# A nanobody interface with a DUF1330 protein

The target is a DUF1330 domain-containing protein from Gammaproteobacteria.

Target sequence: MTVFYVVNYDVADAELYAQYNPGLNHVTANTVAKHGGKILVATNESQTLSGRCLQMKVIIQFPSREAALAWDNDIEYRDAKLIRMAATTNIDCYIVDKLVVPS

Starting nanobody, numbered sequentially along the chain: QVQLQESGGGLVQPGGSLRLSCAASGFTFRDYWMYWVRQAPEKGLEWVSTIEAGRGDTYYKDSVKGRFTVSRDNAKNTLYLQMNSLKPEDAAQYYCARKVDEGKKRNYRGQGTQVTVSS

Modelled complex:
Amino acid sequence: MTVFYVVNYDVADAELYAQYNPGLNHVTANTVAKHGGKILVATNESQTLSGRCLQMKVIIQFPSREAALAWDNDIEYRDAKLIRMAATTNIDCYIVDKLVVPS
Amino acid sequence: QVQLQESGGGLVQPGGSLRLSCAASGFTFRDYWMYWVRQAPEKGLEWVSTIEAGRGDTYYKDSVKGRFTVSRDNAKNTLYLQMNSLKPEDAAQYYCARKVDEGKKRNYRGQGTQVTVSS
Repeated sequence: MTVFYVVNYDVADAELYAQYNPGLNHVTANTVAKHGGKILVATNESQTLSGRCLQMKVIIQFPSREAALAWDNDIEYRDAKLIRMAATTNIDCYIVDKLVVPS
Repeated sequence: QVQLQESGGGLVQPGGSLRLSCAASGFTFRDYWMYWVRQAPEKGLEWVSTIEAGRGDTYYKDSVKGRFTVSRDNAKNTLYLQMNSLKPEDAAQYYCARKVDEGKKRNYRGQGTQVTVSS
């Protein structure tokens, strides 16, 4: 079942974060694709209508929850993820099912 | 106040070893993930190693894996980086860093310690 991996955060260490984005964007893209994923949103330009205003918003589509978790735990992605986590704060991260509209 | 003080840098020949220390104060050291990062003059800041809180699982940049070892002594509030088989490309200012608390936007890094590798 199609799922969305959502991660939003603030950048706390811009110098370190640059090593992750843009420095390792190719690793993120390649490992997402390896697990059948598709990056739908990756932006620091959003309009906050209410609630917490986080700087970075990311949405990645995967063909299944298992694929999303396999990507999140991929050894080839792990170092990039650790750098992102070290450089960021206020991290919201979760997986949700795609809405299935009955016919 | 959170304070981090690195030490143990110096001049070493290729293939040599150094042990860096980071003395921490002003927070409950054992509860925080800690990092080593480095910066060479013509390069941006580069992640080197992470150690988790608690059990202290460790992670390394590929180019240092097998040569560098991060460790922590929670009783002494001290983070270590053992650097073996040093190469010219390892020459940099090394900083220890603490994970930022939720709701705060400032990372904590020390002043750094210089590692110079010369032939």

All structures and binding effects described here are computed, and confirming them would take experiments.

## CDR3 and the target backbone

The first candidate combines K99H and G103Q, which likely disfavors complex formation relative to the starting design. Both positions lie in the binder's CDR3 loop, where K99 hydrogen-bonds to the backbone of target M85 and T88, and the G103 backbone bonds to target N90. The variant cannot be placed reliably, so its contacts are unknown. Histidine may lack lysine's reach, or glutamine may restrict a turn that glycine allows. The starting design remains the running best.

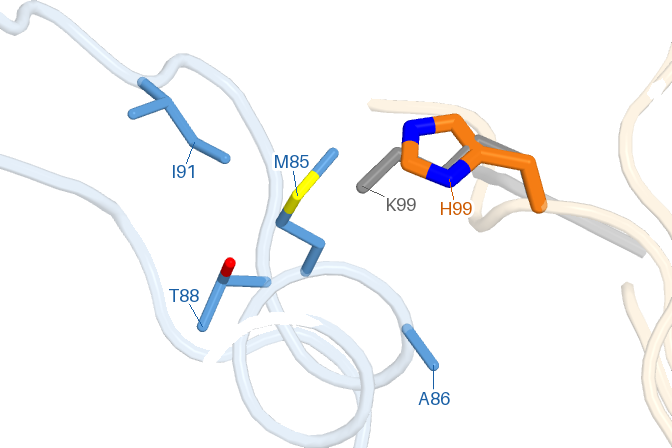
K99H beside target M85, A86, T88 and I91, with the old side chain gray, the new one orange and target residues blue. Only one of the repeated predictions is pictured each time, with dashes for its possible hydrogen bonds; the description keeps to bonds found in a majority of the models.

The next candidate, with Y59L and V100F, is predicted to bind more weakly than the running best. Binder Y59, in CDR2, rests against the helical target residues R78 and L82, while V100 meets target A12 and T89. No dependable complex emerges after the edits. Leucine may cover the helix less well, or phenylalanine may crowd the target loops.

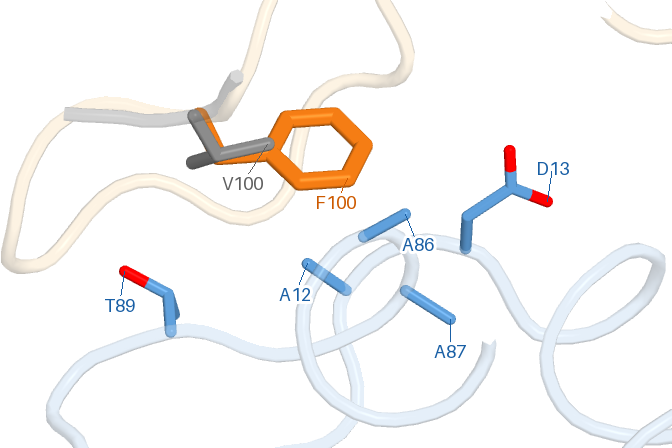
V100F with target A12, D13, A86, A87 and T89.

For G103S with N107G, the prediction is impaired binding to the target. In the running best, the G103 backbone bonds to target N90, and N107 both touches and hydrogen-bonds to target D13. The new arrangement is uncertain, but glycine leaves no side chain to meet D13, and moving a glycine along CDR3 could alter the loop's preferred shape.

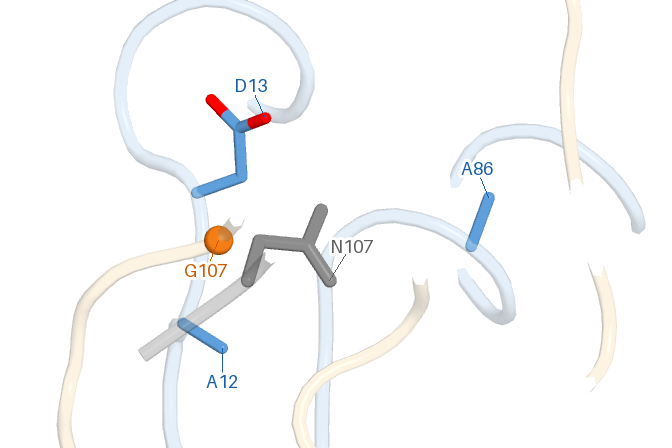
N107G near target A12, D13 and A86.

Following K99E and G103P, the binder is expected to hold the target less tightly. With no trustworthy pose, the explanation rests on chemistry. Glutamate cannot donate hydrogen bonds to the backbone carbonyls of target M85 and T88 as lysine does. Proline stiffens the binder's backbone and removes its amide hydrogen where it meets target N90. Either could account for the decline.

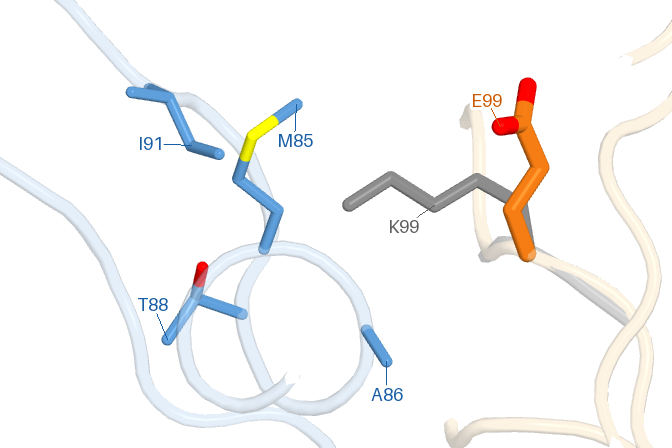
K99E, with the variant laid onto the earlier design's pose, near target M85, A86, T88 and I91.

## The target's A12 loop and the flanking contacts

Put simply, V100A and N107S make the binder stick more tightly in the prediction. Binder A100 keeps valine's contact with target T89 but gives up the one with A12. Meanwhile S107 trades asparagine's contacts with target D13 for packing against A12 and a hydrogen bond to its backbone. The smaller side chains may let CDR3 settle more comfortably, although their contributions cannot be separated. Both edits are carried forward.

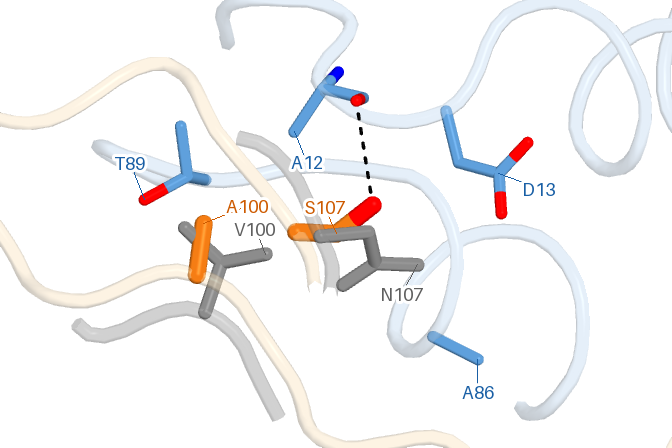
N107S and V100A with target A12, D13, A86 and T89.

After K104Q and S107H, the computed affinity is much lower than that of the new running best. Beforehand, binder K104 bonds through its backbone to target T89, and S107 sits against target A12; afterward, the binding geometry is unresolved. Glutamine could in principle keep a backbone bond, whereas a histidine ring may fit poorly in serine's place, but neither edit is tested alone.

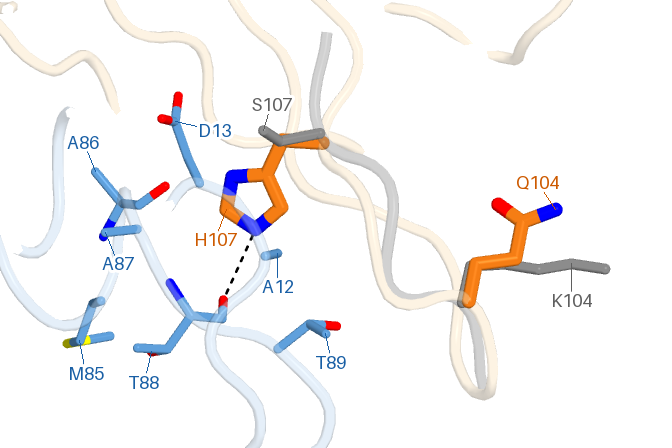
S107H and K104Q near target A12, D13 and M85 through T89.

Pairing Y59F with G103S likely disfavors complex formation. Binder F59 still lies against target R78 and L82, so that packing survives without the tyrosine hydroxyl. S103, however, loses glycine's backbone bond to target N90 and finds no lasting contact in its place. This suggests that the loop needs glycine's conformational freedom, although a cost from the missing hydroxyl is not excluded.

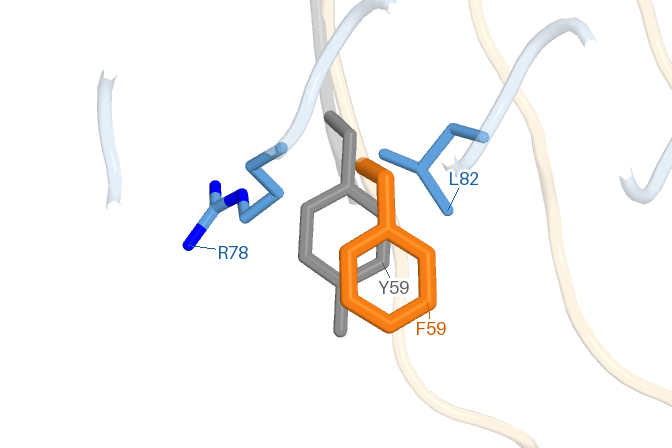
Y59F with target R78 and L82.

A candidate bearing Y59L and S107R is predicted to bind far more weakly than the running best. It replaces both the ring that covers target R78 and L82 and the serine that bonds to target A12. Because the variant has no well-defined placement, the contacts cannot show whether the trouble comes from the lost ring, the longer side chain at binder position 107, or both.

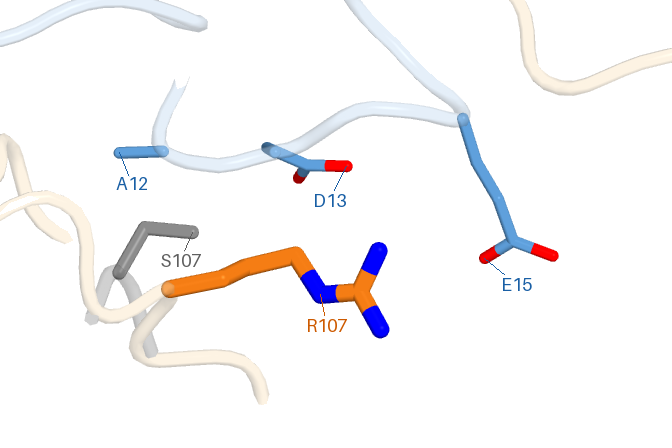
S107R, with the variant superposed on the earlier design's pose, near target A12, D13 and E15.

## Around target A86, T89 and R52

The calculation for K99V with D101L gives severely impaired binding. In the running best, K99 bonds to the backbone of target M85, and the D101 backbone bonds to target T89. No credible pose is found for the variant. Valine's short, nonpolar side chain cannot replace lysine as a donor, and leucine may be a poor match for this polar stretch of CDR3.

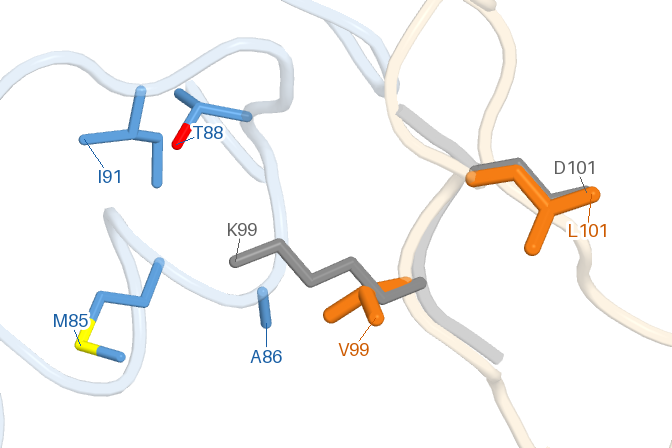
K99V and D101L with target M85, A86, T88 and I91.

Following A100S and D101T, the binder is expected to bind more tightly. Both positions keep their roles: S100 touches target T89, and T101 bonds to it through the backbone. Elsewhere, binder S107 gains contact with target D13. A small adjustment of the loop, or the removal of a negative charge, may help, but the local contacts do not explain the gain. This candidate becomes the running best.

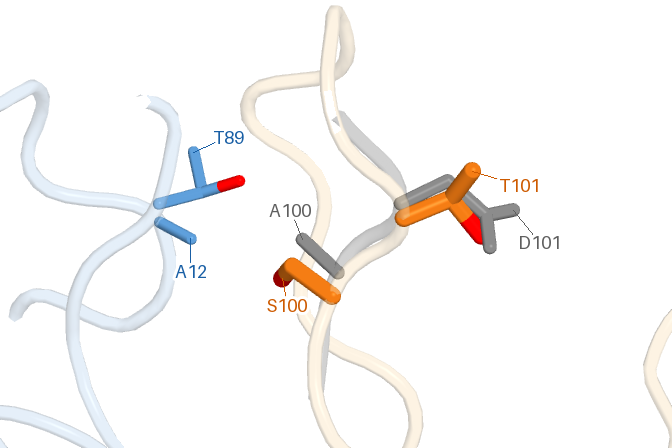
A100S and D101T beside target A12 and T89.

In plain terms, E102A and K105L are predicted to make the binder stick far less tightly. In the running best, E102 forms a salt bridge with target R52 and leans on N90, while K105 lies against target D10 and pairs with its charge. The variant's pose is uncertain, but neither nonpolar replacement can form a salt bridge, making lost charge complementarity a plausible cause.

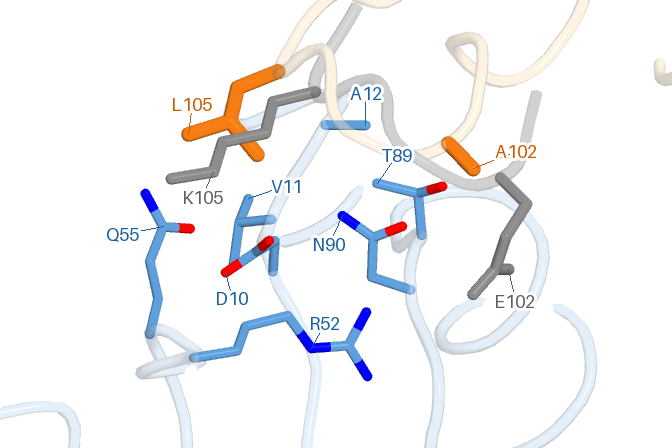
K105L and E102A among target residues including D10, R52 and N90.

After Y35R and G103A, the modelled affinity is much lower. Binder Y35, in CDR1, ordinarily rests on target A86, and G103 supplies the backbone bond to target N90. The replacements cannot be located with confidence. Arginine would bring a charge to a small nonpolar contact, and even alanine's methyl group could limit the shapes open to CDR3.

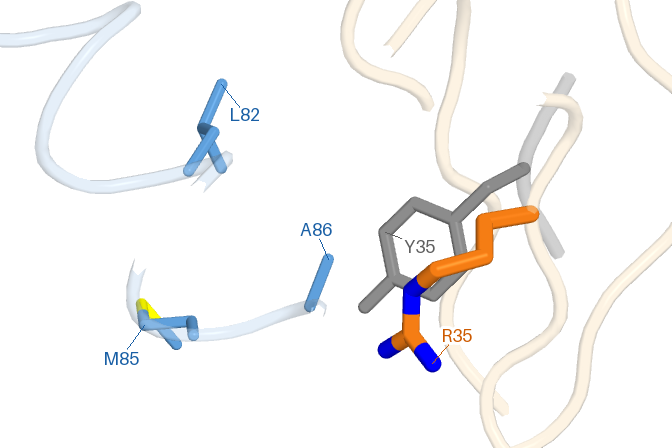
Y35R near target L82, M85 and A86.

Combining S100A with K104G likely leaves complex formation about the same. A100 still touches target T89, while G104 loses the backbone bond to that residue and only grazes it and N90. Binder Y35 gains a hydrogen bond to target D13 and contact with L16, and binder D62 gains a backbone bond to target D79. Against this, binder W33 and K105 lose their packing on target M85 and D10, respectively. The gains and losses may cancel, and neither edit is retained from this candidate.

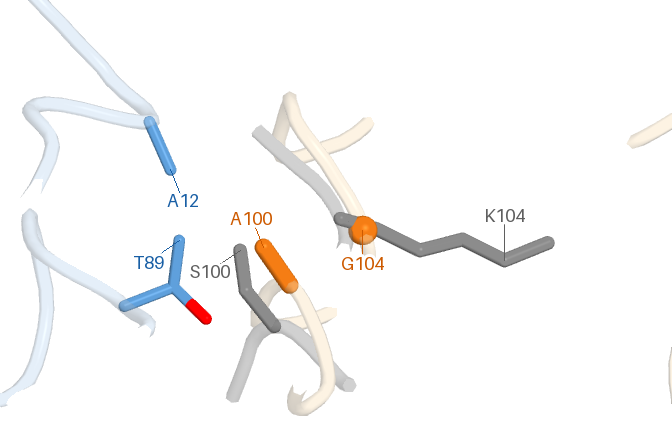
S100A and K104G with target A12 and T89.

## The acidic stretch from target D10 to E15 and its neighbors

With S100A and S107R, the binder is predicted to bind more strongly than the running best. A100 preserves the contact with target T89. R107 gives up a backbone-to-backbone bond with target A12, stays against D13 and reaches E15 to form a salt bridge. A long, positive side chain plausibly suits this acidic patch. The same arginine fares badly in the earlier pairing with Y59L, so that edit, or the aspartate then at binder position 101, may make the difference. Both edits are carried forward.

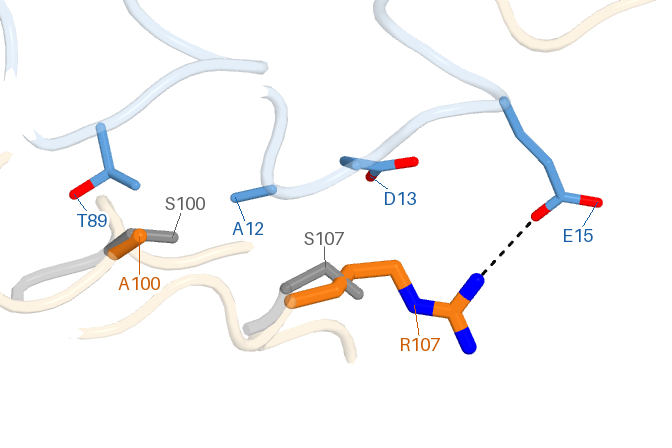
S107R and S100A with target A12, D13, E15 and T89.

For Y35F with R107Y, the prediction is greatly impaired binding. The running best sets Y35 against target A86 and R107 against target D13 and E15, whereas the variant has no reliable bound arrangement. Tyrosine cannot reproduce arginine's salt bridge. Phenylalanine keeps the ring at binder position 35, but loss of the hydroxyl may also matter.

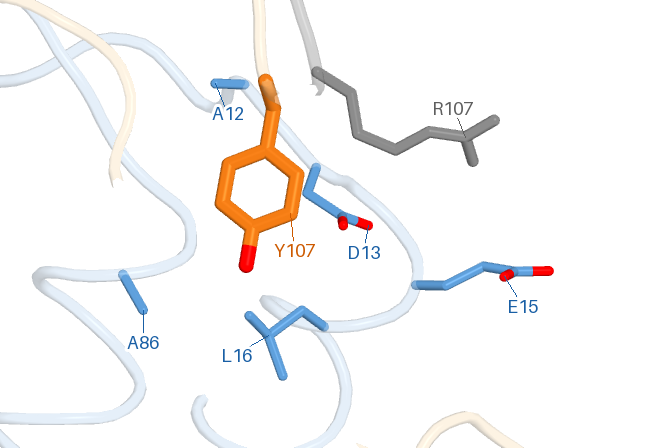
R107Y near target A12, D13, E15, L16 and A86.

Following Y35L and R106Q, the binder is expected to hold the target much less tightly. Locally, little changes: L35 still meets target A86, and Q106, like the arginine before it, only brushes target A12. Farther off, binder V37 parts from target L16, A100 parts from target T89, and K99 loses its bond to target T88. New packing of binder W33 on target L82 and a G103 backbone bond to target T89 apparently do not compensate. The edits may change how the whole binder seats.

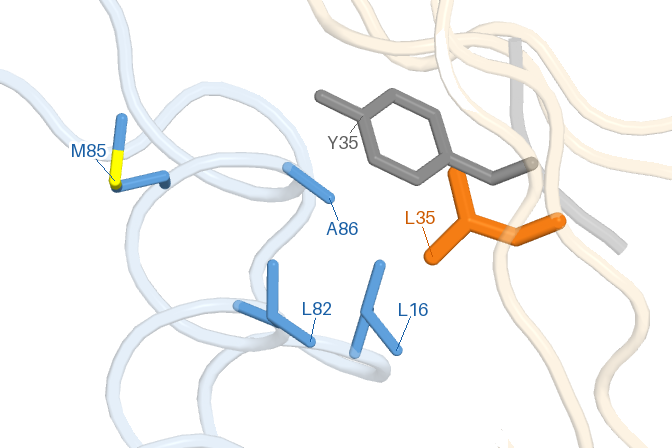
Y35L with target L16, L82, M85 and A86.

Simply stated, K105H and R107T make the modelled binder stick far less tightly. H105 leaves target D10 and only skims V11, A12 and T89. T107 stays against target D13 but lacks the salt bridge to E15, and binder K104 loses its backbone bond to target T89. Binder Y35 picks up contacts with target D13 and L16, as binder D62 does with target D79. Removing positive side chains beside an acidic surface probably outweighs these additions.

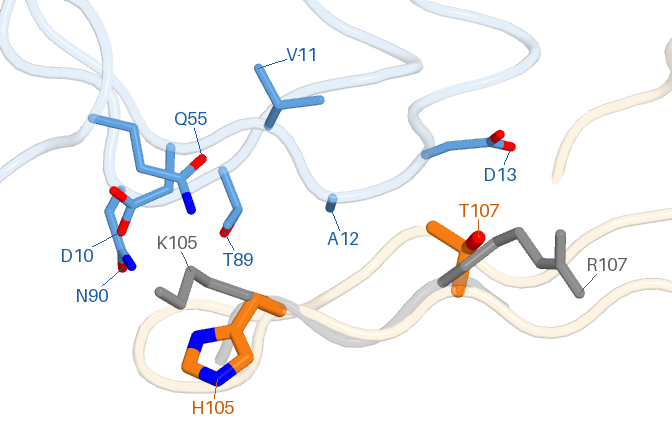
K105H and R107T near target D10 through D13, Q55, T89 and N90.

After E102Q and K105Q, the predicted affinity is much lower. Q102 exchanges the salt bridge with target R52 for a backbone bond to T89, and Q105 leaves target D10 for a backbone-to-backbone bond with V11. Neighboring contacts shift too: binder K99 gains packing on target M85, and K104 on target D10 and Q55. However, binder A100 and K104 lose their contacts with target T89, and G103 its bond to target N90. Neutral glutamines seem unable to hold the loop as the charged residues do.

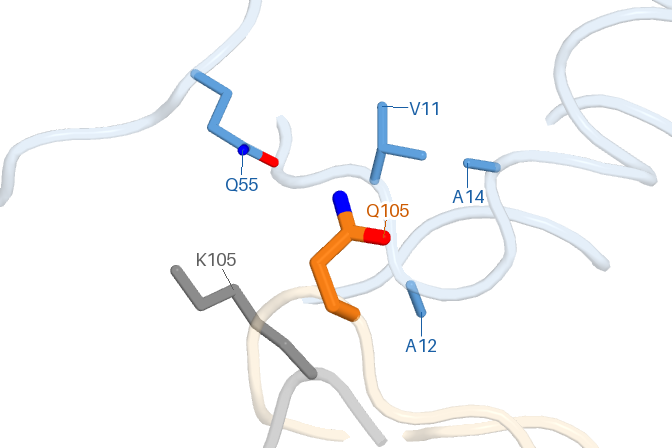
K105Q, with the old binder laid onto the new pose, near target V11, A12, A14 and Q55.

## The interface as a whole

The best design overall is the candidate made by S100A with S107R. It differs from the start by V100A, D101T and N107R, and is predicted to bind far better, with a confidently modelled interface.

Final sequence: QVQLQESGGGLVQPGGSLRLSCAASGFTFRDYWMYWVRQAPEKGLEWVSTIEAGRGDTYYKDSVKGRFTVSRDNAKNTLYLQMNSLKPEDAAQYYCARKATEGKKRRYRGQGTQVTVSS

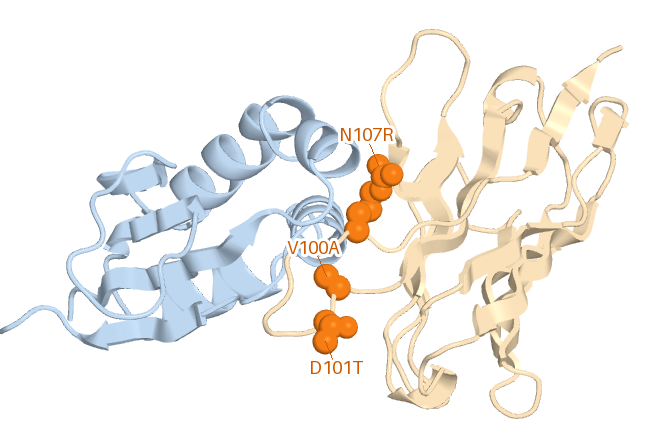
The whole final complex, with the target pale blue, the binder pale orange and side chains that differ from the start as orange spheres.

The predictions favor a CDR3 that follows the target's T89 loop through backbone hydrogen bonds from binder positions 101, 103 and 104. The preferred combination has lysine at 99 to reach the target backbone, a small alanine or serine at 100, threonine at 101 and glycine at 103. Around it, they favor complementary charges: binder E102 facing target R52, K105 beside target D10, and R107 and R109 at target D13 and E15.

On the target's helical surface, the favored design keeps tyrosines at binder positions 35 and 59, against target A86 and against R78 and L82, respectively. Binder W33, V37, L45, E46 and W47 add further packing, while D62 and K65 sit near like charges on the target. None of these latter positions is varied, so their importance is untested.

The predictions argue against neutralizing the binder's charges at 99, 102, 105 and 107, replacing G103 or either interface tyrosine, and putting a bulky ring at 100. Since every candidate carries paired edits, these preferences apply most securely to the combinations seen here.